User: The target is a ubiquitin-like domain-containing protein from Stentor coeruleus, possibly just one domain of it, and the binder is a nanobody.

Target: MEIRIQPSEYFMSDPFTISVPYTETLENTFYTITLTLNNYQVKEMNLFYKGRKLGPMNAKLNTFGLSDGETVELRKASSSCCVLI

Starting nanobody: QVQLQESGGGLVQAGGSLRLSCAASGSTSSINWMGWYRQAPGKEREFVAGITWSGATIYADSVKGRFTISRDNDTVYLQMNSLKPEDTAVYYCAAKEGPPNYGRAGKRYWGQGTQVTVSS

Where is the site?

Advisor: It spans strands, a helical stretch and nearby loops. Structures and binding outcomes here are all computed, not measured. Residues are numbered sequentially along each chain, without an antibody scheme.

User: The starting nanobody has no reliable pose, so its contacts are unknown. What does p.Lys96Asn + p.Gly103Asp in CDR3 do?

Advisor: It is predicted to strengthen binding greatly, and becomes the parent sequence. Asn96 rests against target Leu35, while Asp103 grazes target Gln41. Shedding a long, charged lysine may suit that hydrophobic spot, but either mutation could be responsible.

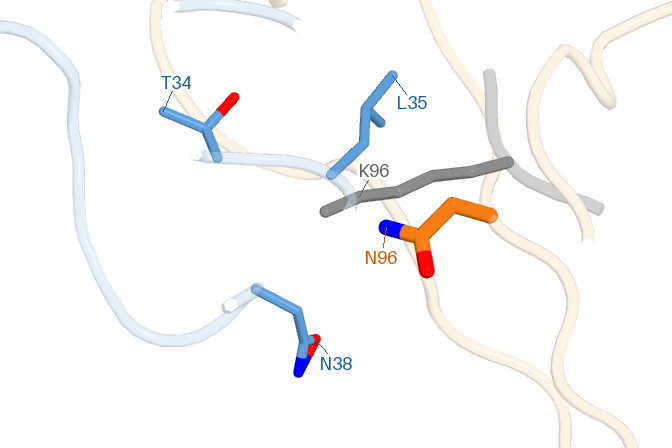
Binder p.Lys96Asn near target Thr34, Leu35 and Asn38, with the old side chain gray, the new one orange and target residues blue. The close-ups each come from a single predicted structure, whose polar contacts are dashed; the text goes by what most predictions agree on, which may be fewer bonds.

User: What about p.Asn96Tyr + p.Arg108Gln? Asn96 contacts target Leu35, while Arg108 hydrogen-bonds to that residue's backbone and lies against target Asn38.

Advisor: This design is predicted to bind more weakly, and its pose becomes uncertain. Tyrosine may be too bulky, or glutamine too short to replace arginine.

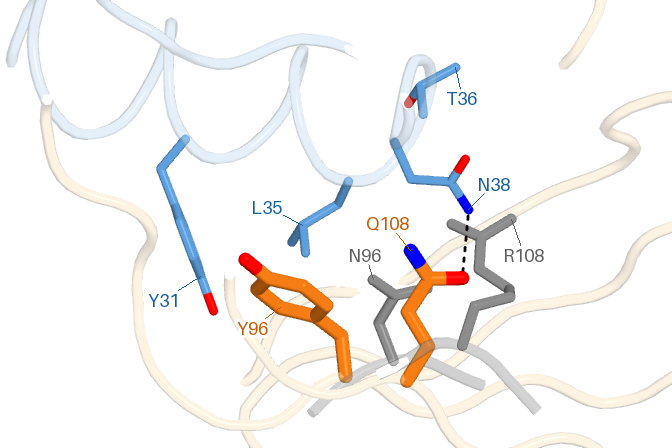
Binder p.Asn96Tyr + p.Arg108Gln near target Tyr31, Leu35, Thr36 and Asn38.

User: In CDR2, Ile58 nestles against target Phe16, Ile18 and Thr32. How does p.Ile58Met fare?

Advisor: Predicted binding is essentially unchanged, so the parent sequence stays. Methionine keeps the Ile18 and Thr32 contacts but loses Phe16, and binder Asn32 gains a hydrogen bond to target Tyr31. The patch seems to tolerate another hydrophobic side chain.

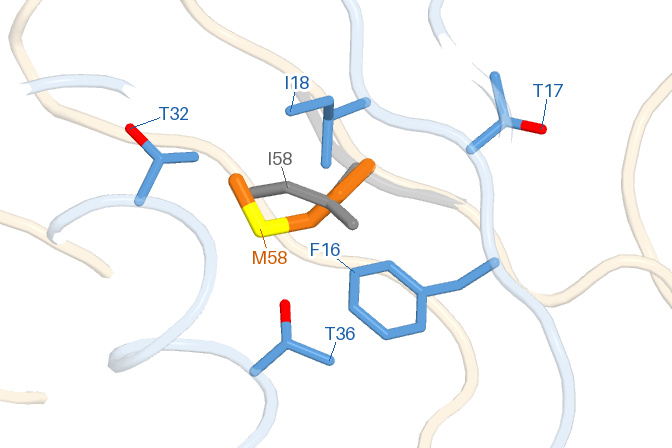
Binder p.Ile58Met near target Phe16, Ile18 and Thr32.

User: And p.Trp33Leu + p.Arg108Ile? Trp33 in CDR1 touches target Leu35, and Arg108 engages target Leu35 and Asn38.

Advisor: The pair is predicted to weaken binding. Leu33 meets target Tyr31 and Leu35, but Ile108 makes no lasting contact. Despite gains elsewhere, binder Tyr59 and Lys64 let go of target Thr17. Isoleucine cannot donate arginine's hydrogen bond, a plausible cost, though Leu33 may contribute.

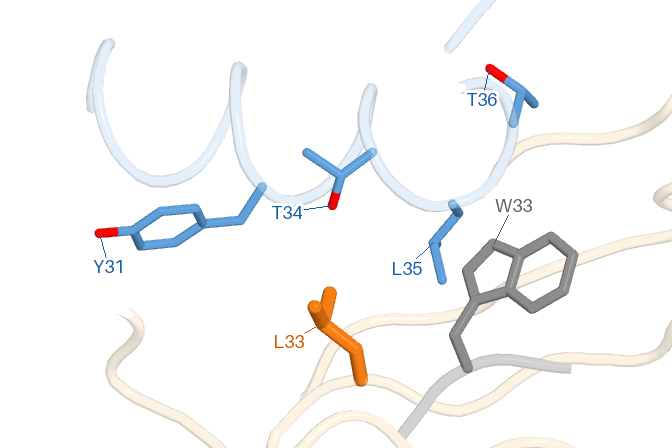
Binder p.Trp33Leu near target Tyr31, Thr34, Leu35 and Thr36.

User: Thr57 in CDR2 forms a backbone-to-backbone hydrogen bond with target Ser19. What happens with p.Thr57Leu?

Advisor: The design is predicted to bind more tightly and becomes the parent sequence. The backbone bond persists, binder Asn32 bonds to target Tyr31, and binder Ala105 meets target Leu35. Leucine adds no contact itself, so any benefit is probably indirect.

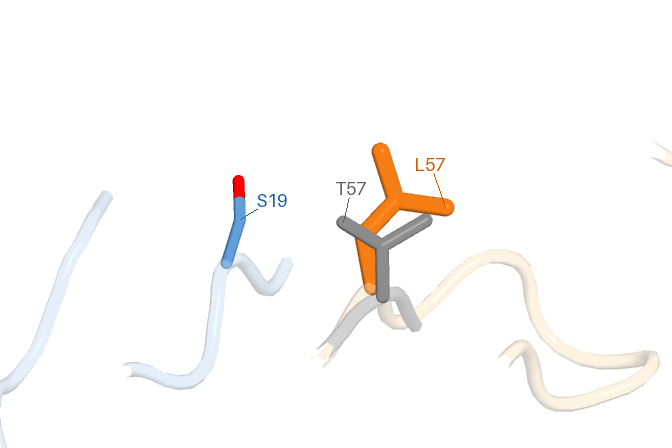
Binder p.Thr57Leu beside target Ser19.

User: What of p.Leu57Trp + p.Ile58Leu? Leu57 holds that backbone bond, and Ile58 covers target Phe16, Ile18 and Thr32.

Advisor: Together they are predicted to weaken binding sharply. Trp57 keeps the bond, adds another to target Ser19 and reaches target Glu2. However, Leu58 loses target Phe16, and binder Asp103 loses a backbone bond to target Val42. Methionine gave up Phe16 harmlessly, so tryptophan's bulk or leucine's shape may be shifting the binder.

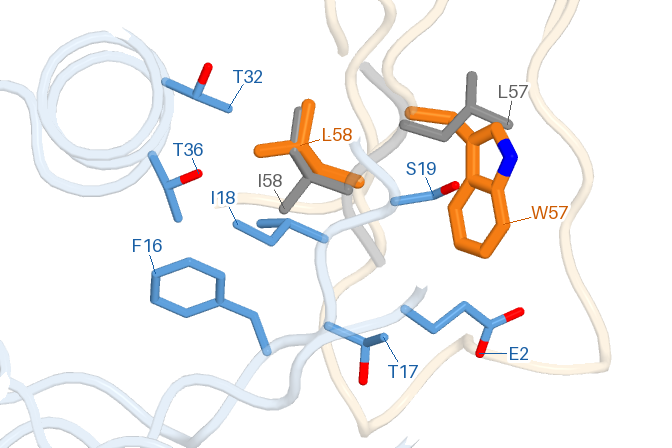
Binder p.Leu57Trp + p.Ile58Leu near target Glu2, Phe16, Ile18, Ser19 and Thr32.

User: Ala105 in CDR3 sits against target Thr34 and Leu35. What does p.Ala105Lys do?

Advisor: It makes no real difference to predicted binding and is not kept. Lysine contacts target Asn39 instead. Binder Asp103 trades its bond to target Val42 for one to Gln41, so the loop seems to rearrange, with gains offsetting losses.

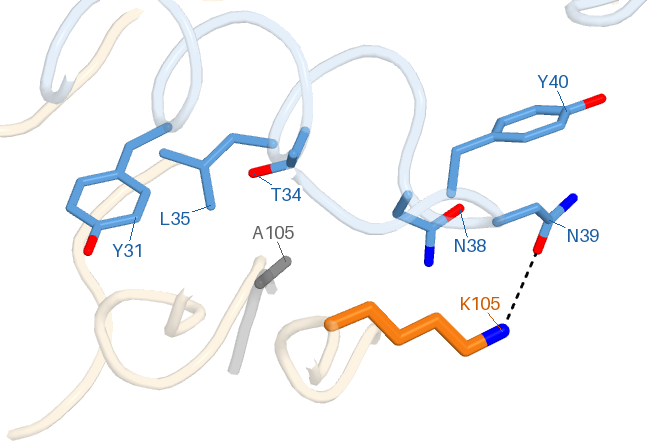
Binder p.Ala105Lys near target Thr34, Leu35 and Asn39.

User: How about p.Gly98Arg + p.Arg108Lys? Gly98 only brushes target Tyr31, while Arg108 bonds to the target's Leu35 backbone and touches Asn38.

Advisor: This design is predicted to bind much more weakly. Arg98 bonds to target Asn28. Lys108 still touches Asn38 but loses the Leu35 bond, and binder Asp103 and Ala105 also lose contacts. Positive charge alone may not replace arginine's branched hydrogen-bonding group, although this pair cannot separate the mutations.

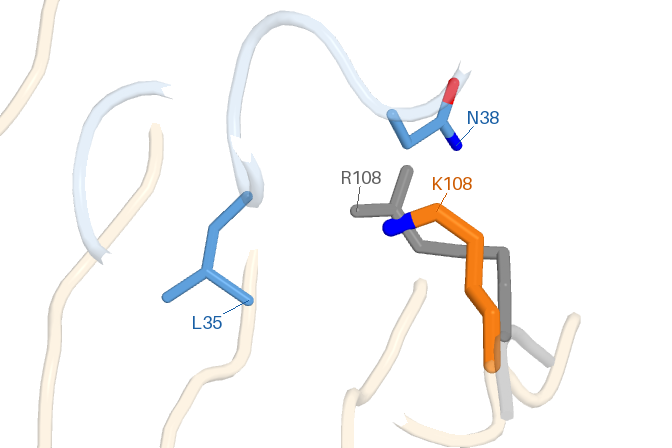
Binder p.Arg108Lys near target Leu35 and Asn38.

User: Binder Asn32 hydrogen-bonds to target Tyr31, and Ala56 skims target Ser19, Val20 and Thr32. What about p.Asn32Asp + p.Ala56Ile?

Advisor: These are predicted to strengthen binding, and both enter the parent sequence. Asp32 keeps the bond and also presses against Tyr31, Ile56 settles onto Val20, and binder Ala105 gains a backbone hydrogen bond to target Thr34. A charged acceptor and added hydrophobic contact could each help.

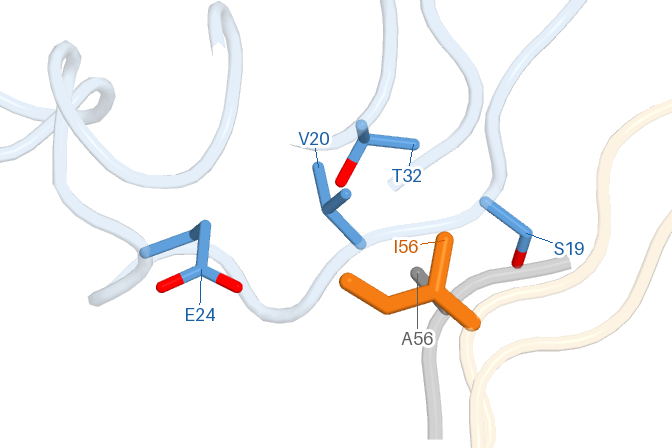
Binder p.Ala56Ile near target Ser19, Val20, Glu24 and Thr32.

User: And p.Ile56Gly + p.Asp103Ile? Ile56 contacts target Val20, and Asp103 pairs its backbone with target Val42.

Advisor: The combination is predicted to weaken binding severely. Gly56 merely grazes target Ser19, Ile103 has only faint contact with target Glu27 and Val42, and binder Pro99 and Ala105 lose contacts. Removing hydrophobic contact and disturbing CDR3 are both plausible causes.

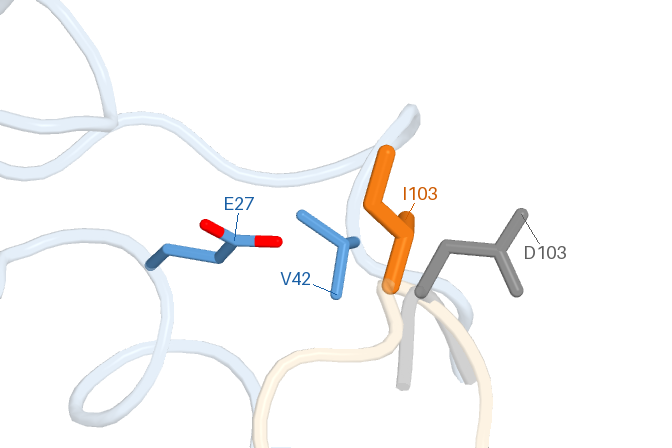
Binder p.Asp103Ile near target Glu27 and Val42.

User: Binder Thr52 lightly touches target Leu35, and Tyr102 leans on target Tyr31. How does p.Thr52Ser + p.Tyr102Phe do?

Advisor: It is predicted to bind far more weakly. Ser52 has no stable contact, Phe102 moves to target Glu27, Val42 and Met57, and binder Ala105 loses its bond to target Thr34. Without its hydroxyl, the ring may prefer a different spot and pull CDR3 along, but Ser52 could matter too.

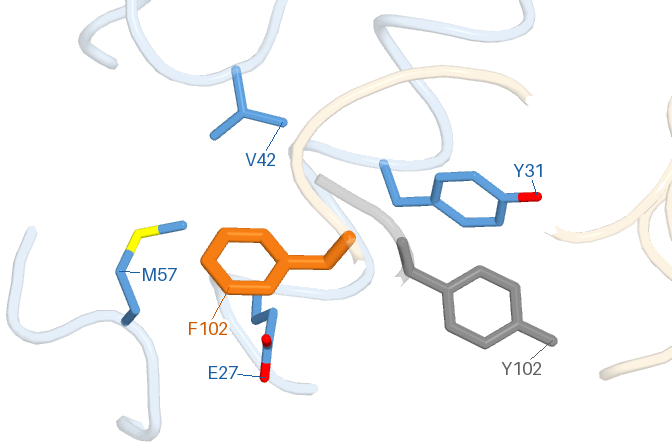
Binder p.Tyr102Phe near target Glu27, Tyr31, Val42 and Met57.

User: What does p.Gly98Arg do alone, given glycine's slight contact with target Tyr31?

Advisor: Predicted binding stays level, and the parent sequence stands. Arginine also just brushes Tyr31. This points to p.Arg108Lys as the costly half of the earlier pair, although the parent sequence has since changed.

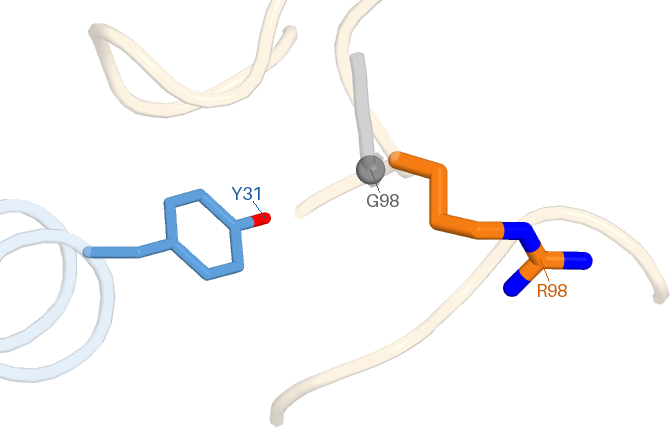
Binder p.Gly98Arg beside target Tyr31.

User: Ile56 rests on target Val20. What about p.Ile56Tyr?

Advisor: That mutation is predicted to weaken binding greatly. Tyrosine contacts target Val20, Pro21 and Glu24, hydrogen-bonding to the last. Yet binder Tyr37, Asp103 and Arg104 lose their holds on target Leu35, Val42 and Gln41, respectively. The large ring probably displaces the binder, costing more than it gains locally.

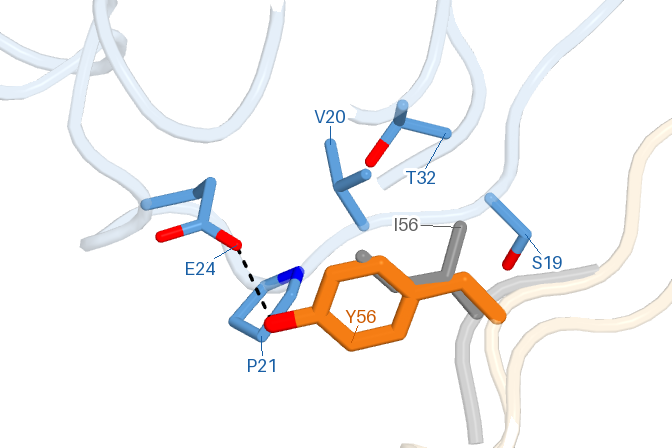
Binder p.Ile56Tyr near target Val20, Pro21 and Glu24.

User: Binder Tyr59 pairs its backbone with target Thr17. What follows from p.Tyr59Phe?

Advisor: The design is predicted to bind more weakly. The backbone bond survives, but binder Tyr102 shifts from target Tyr31 to Val42, and binder Arg104 and Ala105 lose interactions. The local contacts do not explain why the hydroxyl matters.

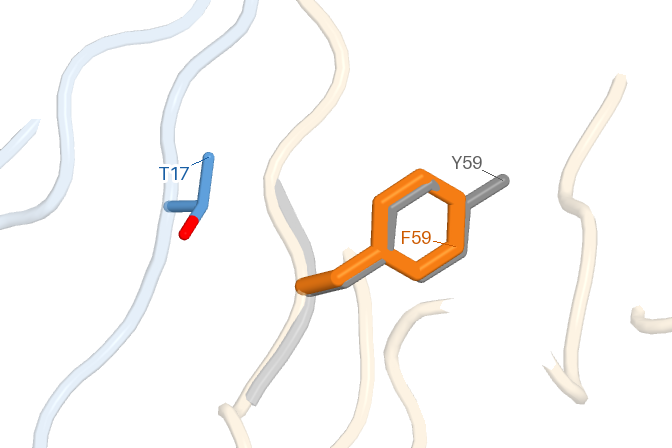
Binder p.Tyr59Phe beside target Thr17.

User: And p.Ile58Asp + p.Pro99Gly? Ile58 lies against target Phe16, Ile18 and Thr32, and Pro99 against target Tyr31.

Advisor: This pair is predicted to weaken binding drastically, leaving no dependable pose. Burying a charge in a hydrophobic patch is likely costly, and glycine may loosen CDR3, but their shares are unknown.

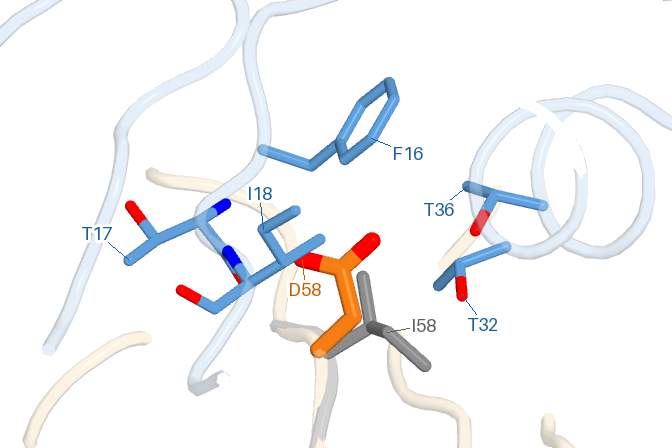
Binder p.Ile58Asp, overlaid on the parent sequence's pose, near target Phe16, Ile18 and Thr32.

User: Arg104 in CDR3 touches target Gln41. What does p.Arg104Ser do?

Advisor: It is predicted to strengthen binding and becomes the parent sequence. Serine still touches Gln41, so the contacts do not explain the gain. A short side chain may simply cost less to hold in place.

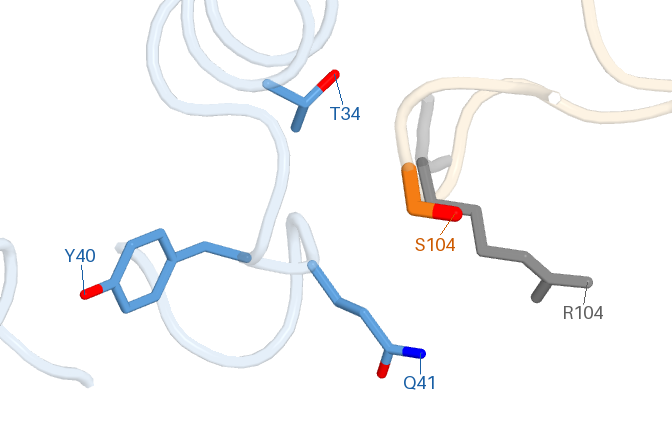
Binder p.Arg104Ser near target Thr34, Tyr40 and Gln41.

User: Which design is best overall?

Advisor: The one carrying p.Asn32Asp + p.Ala56Ile + p.Thr57Leu + p.Lys96Asn + p.Gly103Asp + p.Arg104Ser. It has a confidently modelled interface and is predicted to bind far more tightly than the starting nanobody.

Its sequence: QVQLQESGGGLVQAGGSLRLSCAASGSTSSIDWMGWYRQAPGKEREFVAGITWSGILIYADSVKGRFTISRDNDTVYLQMNSLKPEDTAVYYCAANEGPPNYDSAGKRYWGQGTQVTVSS

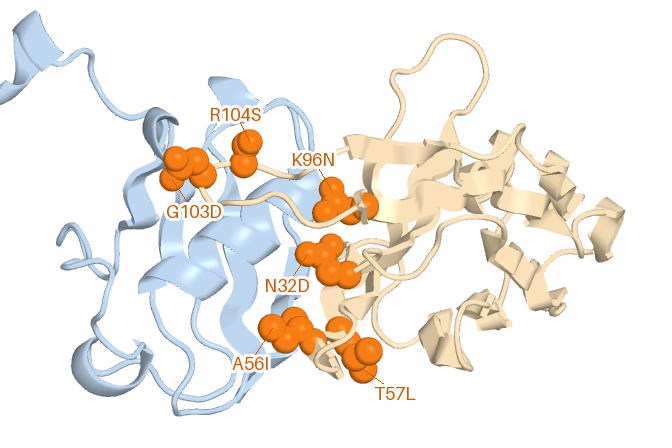
The whole final complex, with the target pale blue, the binder pale orange and side chains that differ from the start as orange spheres.

User: What does this target want from a binder?

Advisor: Along the target's strands, the predictions favor backbone pairing from binder Leu57 and Tyr59 to target Ser19 and Thr17. They favor medium-sized hydrophobic side chains alongside: Ile56 on target Val20, and isoleucine or methionine at binder position 58. Framework Asp61 and Lys64 form salt bridges with target Arg4 and Glu2, though neither is tested by mutation.

Around the helix, binder Asp32, Asn96, Pro99 and Tyr102 surround target Tyr31, while binder Trp33 and Ala105 cover target Leu35. The predictions favor arginine at binder position 108, bonding to the target's Leu35 backbone and Asn38, along with Asp103 pairing with target Val42 and a small serine at binder position 104.

They disfavor tyrosine at binder position 56 and phenylalanine at 59. On the less certain evidence of paired mutations, they also disfavor replacing Arg108, glycine at 56, tryptophan at 57, aspartate at 58 and phenylalanine at 102. Extra local contacts do not appear to pay when they disturb the rest of the interface.